Interviewer: A lone tryptophan sits among the helices of this site, on a PadR N-terminal domain-containing transcription regulator from Bacteroidota. The target sequence is: MDVNNVKSQMRKGMLEYCIMLLLHKEPAYASDIIQKLKEAKLIVVEGTLYPLLTRLKNDDLLSYEWIESTQGPPRKYYKLTPKGEVFLGELEVSWRELNETVNHIANY

The starting minibinder, 65 residues long, is: MSIERMRARLARLTPTMRRIFLSVSYPLFVRFLARALRSGRLSRREVRRLLREWLRMQAEAAKND

Computed backbone of the complex, before any changes:
């Protein structure tokens, strides 16, 4: 097992989660996603972001539509799908359950 | 939550969904293991085995990219 590869995969999984959280709040262009991640101290370039968006789309966790632009070619406008919303809720429940178990043990 | 219950839950997820779940849960899982070790509920060997298994599941989830 390559420890550096595992760390890279964990970073990707965390980024995918953050992308879903952002799109849960509002749809966005990739440039908006990059900016919002930067505001949260997560520096992500397009070369890292686009593969993550593609995987999420292929799993039907997000979708997009093409939006015309007066300043260039059409741009993808991403949003969370109903499946993505359900999964995000399941993650939050699972996270809360684990956190409660840890906190319970801490209060012994 | 037992490791067996977690494995069953993960089996229902796509590789992408597994990566997300394991990545988000990892910090809490590590805290759980540390506290279980300190309290004596788990041995060092058991903690090492569980951590190795968690990381293996993460690596396996990534292979289907």
């Amino acid at each position: 097992m390559d420890v550096n590869n595992v760390k890279s995969q964990m970073r990707k999984g965390m980024l995918e989660y953050c992308i879903m959280l952002l799109l849960h709040k509002e749809p966005a262009y990739a440039s908006d996603i990059i900016q919002k991640l930067k505001e949260a101290k997560l520096i992500v370039v397009e070369g890292t972001l686009y593969p993550l968006l593609t995987r999420l789309k292929n799993d039907d966790l997000l979708s997009y539509e093409w939006i015309e632009s007066t300043q260039g070619p059409p741009r993808k406008y991403y949003k969370l799908t109903p499946k993505g919303e359900v999964f995000l809720g399941e993650l939050e429940v699972s996270w809360r359950e684990l956190n409660e178990t840890v906190n319970h043990i801490a209060n012994y | 939550m037992s490791i067996e219950r977690m494995r069953a839950r993960l089996a229902r997820l796509t590789p992408t969904m597994r990566r997300i779940f394991l990545s988000v849960s990892y910090p809490l899982f590590v805290r759980f293991l540390a506290r279980a070790l300190r309290s004596g509920r788990l041995s060092r060997r058991e903690v090492r085995r569980l951590l190795r298994e968690w990381l293996r599941m993460q690596a396996e989830a990534a292979k289907n990219d």

Designer: Every structure and outcome here is computed rather than measured, with each effect coming from a comparison of predicted complexes.

Interviewer: True or false: mutating the binder's threonine 14 to serine weakens predicted binding.

Designer: False; it barely shifts. In the loop before the second helix, Thr14 hydrogen-bonds to the target's Asp59 and rests against it. Serine keeps the hydroxyl and the bond but loses the packing, so the methyl group seems dispensable. The starting design remains the incumbent, our best so far.

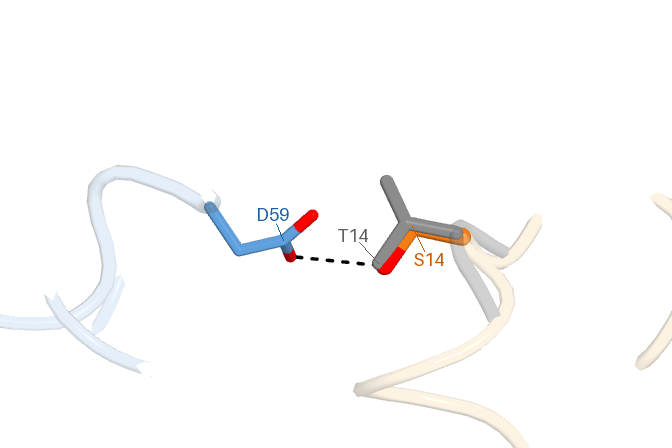
Threonine 14 to serine beside the target's Asp59, with the old side chain gray, the new one orange and target residues blue. Throughout, dashed lines are the polar contacts of just the one model drawn; a bond that most other predictions lack is treated as absent in the text.

Interviewer: Is the binder predicted to bind better with alanine 62 to lysine?

Designer: No, about the same. Both side chains touch the target's Gln9 from the third helix, and lysine adds a hydrogen bond to its Asn5. That bond may only replace one with water. Alanine stays.

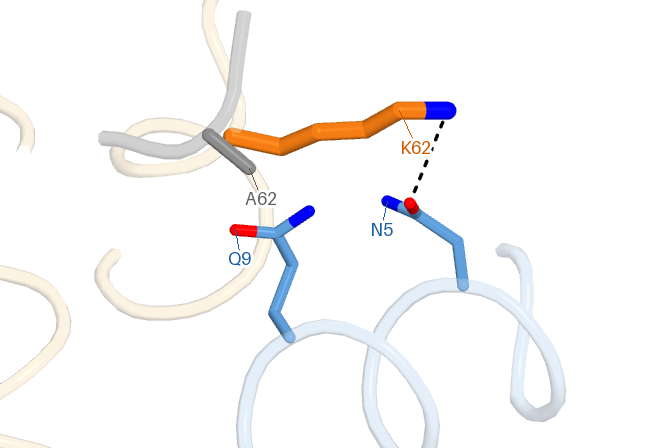
Alanine 62 to lysine, with the target's Asn5 and Gln9.

Interviewer: Does a candidate with serine 23 to asparagine, arginine 41 to tryptophan and arginine 52 to tyrosine weaken or strengthen the modelled association?

Designer: It weakens it greatly. Ser23, on the second helix, fits against the target's Met10, Gly13 and Met14 and hydrogen-bonds to the Met10 backbone. The binder's Arg41 meets the target's Tyr108, while Arg52 only grazes the target's Met1. The candidate cannot be placed reliably. Asparagine may crowd a close fit, but no mutation is isolated.

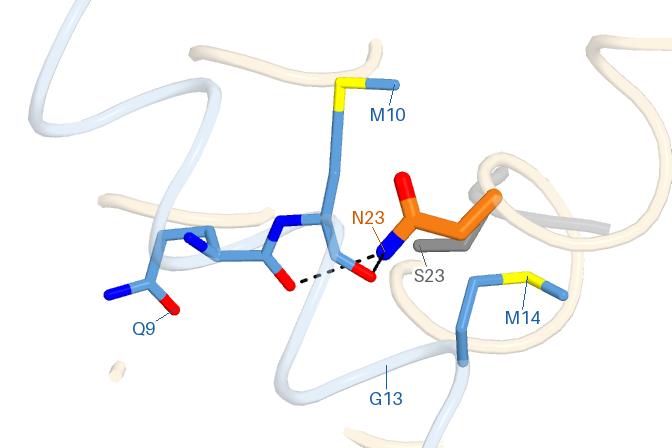
Serine 23 to asparagine, with the target's Gln9, Met10, Gly13 and Met14.

Interviewer: True or false: arginine 9 to aspartate, threonine 16 to isoleucine and isoleucine 20 to leucine together change binding very little.

Designer: False; predicted binding deteriorates sharply. In the incumbent, Arg9 hydrogen-bonds to the target's Ser94, Thr16 makes only glancing contact, and Ile20 nestles against the target's Glu16, Tyr17 and Phe87. No dependable arrangement emerges for the candidate. The charge reversal, the lost hydroxyl or the shifted branching could each contribute.

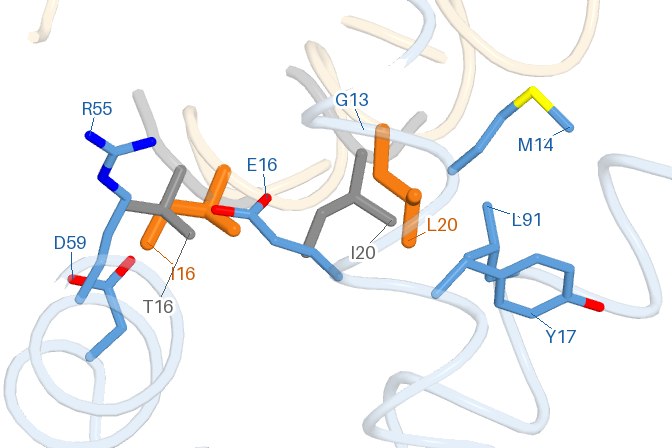
Isoleucine 20 to leucine and threonine 16 to isoleucine, with target residues including Glu16, Tyr17 and Asp59.

Interviewer: Combining threonine 16 to asparagine, arginine 19 to serine and phenylalanine 21 to lysine would impair recognition of the target. True?

Designer: True, predicted recognition is badly impaired. All three lie on the second helix. Arg19 forms a salt bridge with the target's Glu16, and Phe21 lies against the target's Leu91 and Ser94. Removing a charge pair while putting lysine on a greasy patch is plausibly costly, though the new complex is too uncertain to interpret.

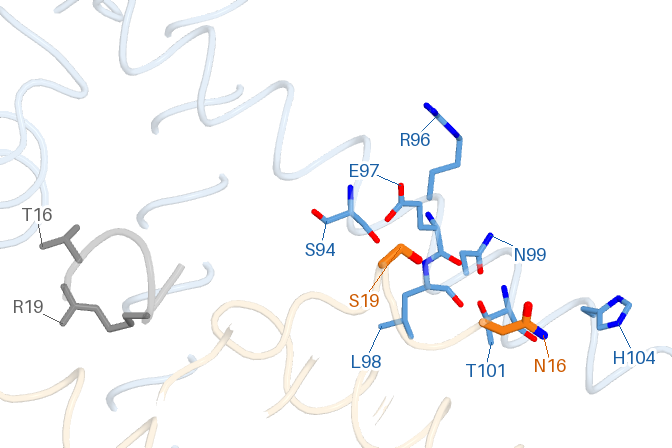
Arginine 19 to serine and threonine 16 to asparagine, overlaid on the earlier design's pose, with target residues including Ser94, Glu97 and Leu98.

Interviewer: What is the expected outcome of arginine 56 to isoleucine, relative to the incumbent?

Designer: Likely comparable. From the third helix, arginine hardly reaches the target's Met1, whereas isoleucine settles against it. Chain ends are often mobile, which may make that contact worth little. The mutation is not kept.

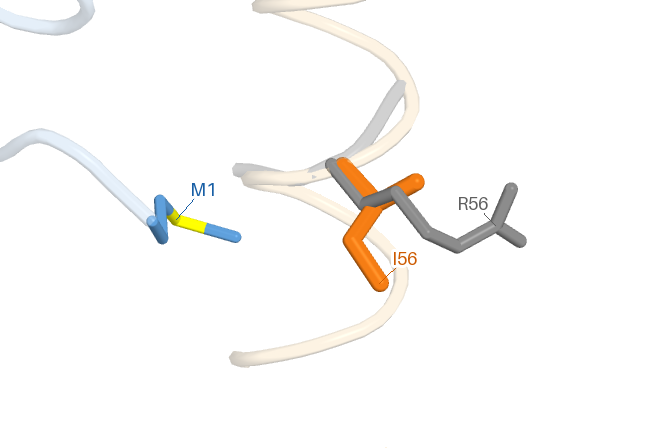
Arginine 56 to isoleucine, with the target's Met1.

Interviewer: True or false: leucine 13 to phenylalanine, methionine 17 to glutamine and glutamine 58 to histidine make a weaker binder.

Designer: False, it is predicted to be stronger. The loop residue Leu13 only brushes the target's Phe87, but phenylalanine presses against it. Gln17 still touches Phe87, without methionine's contact with the target's Leu61, and His58 reaches the target's Gln9 as well as Met10. Elsewhere, Ile20 gains the target's Met20, while the binder's Ser23 loses its hydrogen bond. Aromatic packing is a tempting explanation, but the credit belongs to the set, which becomes the incumbent.

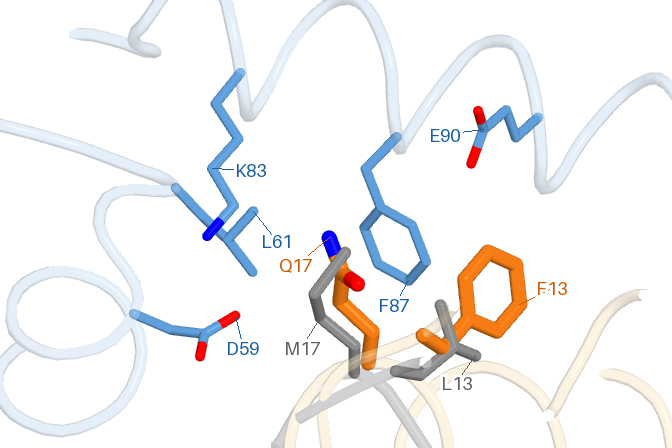
Methionine 17 to glutamine and leucine 13 to phenylalanine, with target residues including Leu61, Phe87 and Glu90.

Interviewer: Does it bind better with phenylalanine 29 to tyrosine, arginine 31 to methionine and alanine 62 to lysine?

Designer: No, the prediction is worse. Either ring at 29 just skims the target's Leu98, Met31 sits more closely on the target's Val102, and Lys62 still meets the target's Gln9. These contacts don't explain the loss. Lysine alone is neutral in the starting design, but the background now differs.

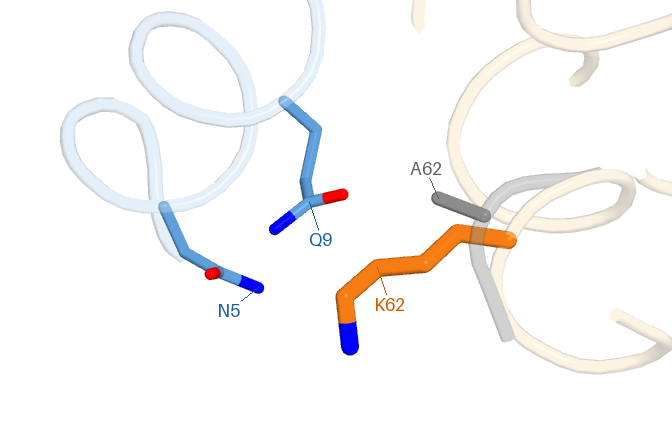
Alanine 62 to lysine in this candidate, with the target's Asn5 and Gln9.

Interviewer: Do methionine 1 to glutamine, phenylalanine 32 to tryptophan and leucine 55 to valine weaken or strengthen the association?

Designer: They weaken it, as modelled. The binder's Met1 lies across the target's Ser94 and Glu97, its backbone hydrogen-bonded to Thr101; glutamine holds no lasting contact. Trp32 and Val55 keep their predecessors' partners, while Arg41 loses a hydrogen bond to the target's Tyr108. Releasing the binder's first residue may matter, but so may the changes in size.

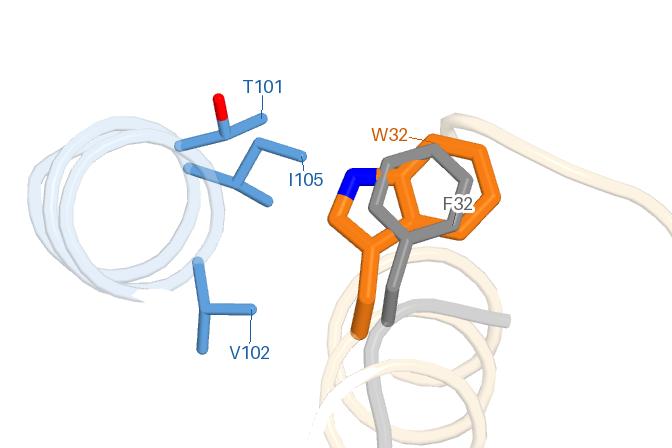
Phenylalanine 32 to tryptophan, with the target's Thr101, Val102 and Ile105.

Interviewer: True or false: compared with the incumbent, arginine 12 to asparagine changes predicted binding very little.

Designer: True. Arg12, on the first helix, forms a salt bridge with the target's Glu90, and asparagine finds no stable partner. Charged groups give up favorable contact with water to pair, so this bridge may offer little net gain. The incumbent stands.

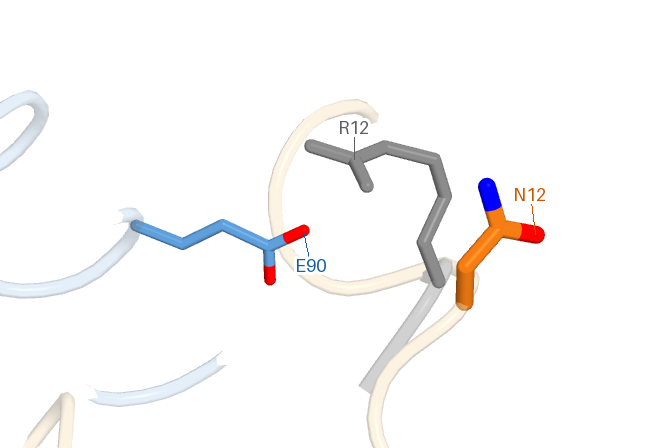
Arginine 12 to asparagine, with the target's Glu90.

Interviewer: Methionine 1 to alanine, phenylalanine 32 to leucine and arginine 41 to isoleucine would impair recognition. True?

Designer: True, predicted recognition suffers. Ala1 loses methionine's contacts, although the binder's Ser2 picks up a hydrogen bond to the target's Thr101. Leu32 meets the same residues as phenylalanine, and Ile41 touches the target's Tyr108 without arginine's hydrogen bond. Both candidates that alter the binder's Met1 also alter Phe32, so those effects cannot be separated.

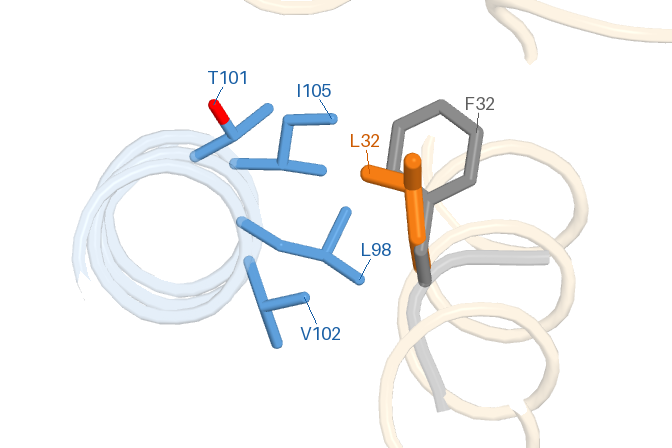
Phenylalanine 32 to leucine, with the target's Leu98, Thr101, Val102 and Ile105.

Interviewer: What binding outcome is expected from histidine 58 to tyrosine?

Designer: Likely on a par with the incumbent. Tyrosine keeps the target's Gln9 and Met10, adds its Val6 and hydrogen-bonds to the Gln9 backbone, while the binder's Ala62 loses touch with Gln9. The extra reach brings no evident benefit, so histidine stays.

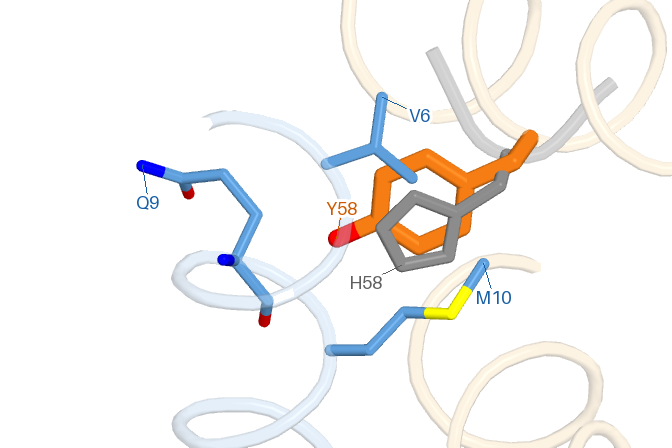
Histidine 58 to tyrosine, with the target's Val6, Gln9 and Met10.

Interviewer: True or false: tryptophan 54 to tyrosine makes the binder weaker.

Designer: False, it is predicted to be far stronger. Trp54, on the third helix, has no consistent contact with the target, and tyrosine merely grazes the target's Met10. Elsewhere, Arg31 gains contact with the target's Val102 and Ala62 loses the target's Gln9. Such small changes don't explain so large a gain. Perhaps the smaller ring lets the binder's helices settle better. This candidate becomes the incumbent.

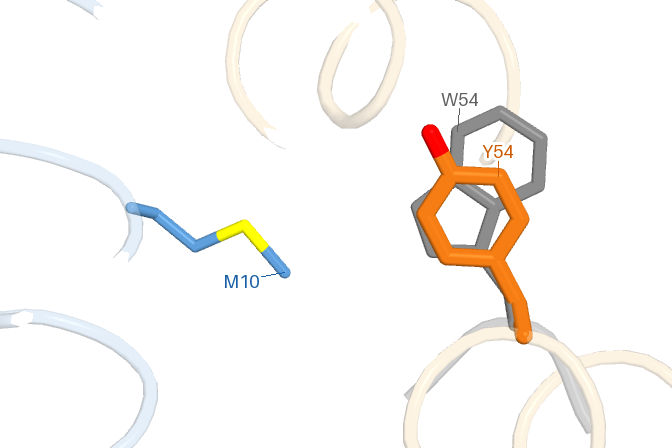
Tryptophan 54 to tyrosine, with the target's Met10.

Interviewer: Is modelled binding better with arginine 35 to tyrosine?

Designer: No, much the same. Late in the second helix, Arg35 touches the target's Val102 and Ala106 and hydrogen-bonds to the Val102 backbone. Tyrosine trades that bond for contact with the target's Ile105, apparently an even exchange. Arginine stays.

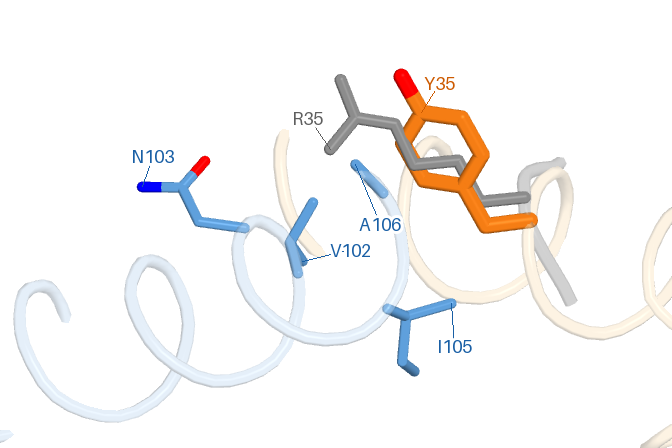
Arginine 35 to tyrosine, with the target's Val102, Asn103, Ile105 and Ala106.

Interviewer: Does isoleucine 20 to tryptophan weaken or strengthen the predicted association?

Designer: It weakens it drastically. Ile20 sits among the target's Glu16, Met20 and Phe87, and with tryptophan the binder has no trustworthy placement. This mutation stands alone, so the loss is its own. The likeliest reason is that the double ring cannot fit the space isoleucine fills.

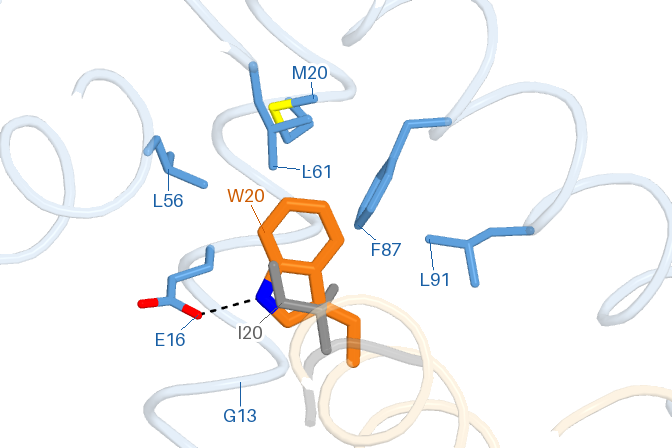
Isoleucine 20 to tryptophan, with target residues including Glu16, Met20 and Phe87.

Interviewer: True or false: serine 25 to leucine leaves binding nearly unchanged.

Designer: False; predicted binding improves. Midway along the second helix, serine scarcely reaches the target's Leu98. Leucine packs against Leu98, Ser94 and the site's tryptophan, Trp95. The binder's Phe21 and Phe32 also gain contact with the target's Phe87 and Leu98, respectively. Leucine suits a helix and probably covers nonpolar surface that serine leaves open. It is carried forward.

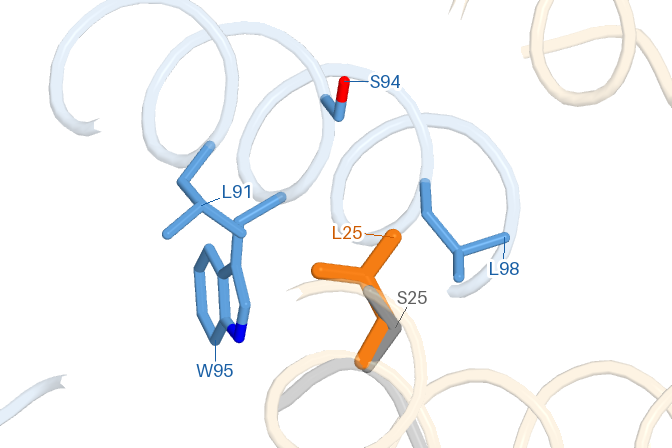
Serine 25 to leucine, with the target's Leu91, Ser94, Trp95 and Leu98.

Interviewer: Which design is best overall?

Designer: That one, carrying Phe13, Gln17, Leu25, Tyr54 and His58. Its interface is confidently modelled, and its predicted binding is far better than the starting design's. Its sequence is: MSIERMRARLARFTPTQRRIFLSVLYPLFVRFLARALRSGRLSRREVRRLLREYLRMHAEAAKND

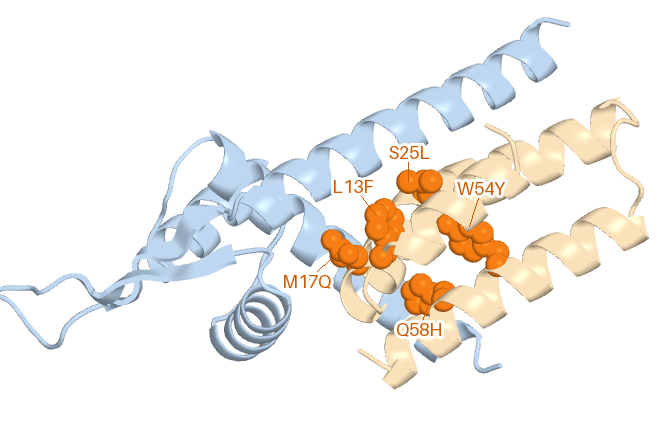
The final complex, with the target pale blue, the binder pale orange and side chains that differ from the start as orange spheres.

Interviewer: So what does this target want from a binder?

Designer: The predictions favor a second helix with well-fitted nonpolar side chains: Ile20 against the target's Met20 and Phe87, Phe21 against its Leu91, Leu25 and Leu28 over its Trp95 and Leu98, and Phe32 by its Val102 and Ile105. Single mutations support a moderately sized residue at 20 and leucine over serine at 25. They also favor tyrosine over tryptophan at 54, despite little direct contact.

Less certainly, since they change only in groups, the predictions favor the binder's Phe13, Gln17 and His58 together, a small residue at 23, methionine at 1 and Arg19 paired with the target's Glu16. Single changes at binder positions 12, 14, 35, 56, 58 and 62 make little predicted difference, even when they add a hydrogen bond. Avoid a bulky ring at 20, and be wary of placing charge on the nonpolar face.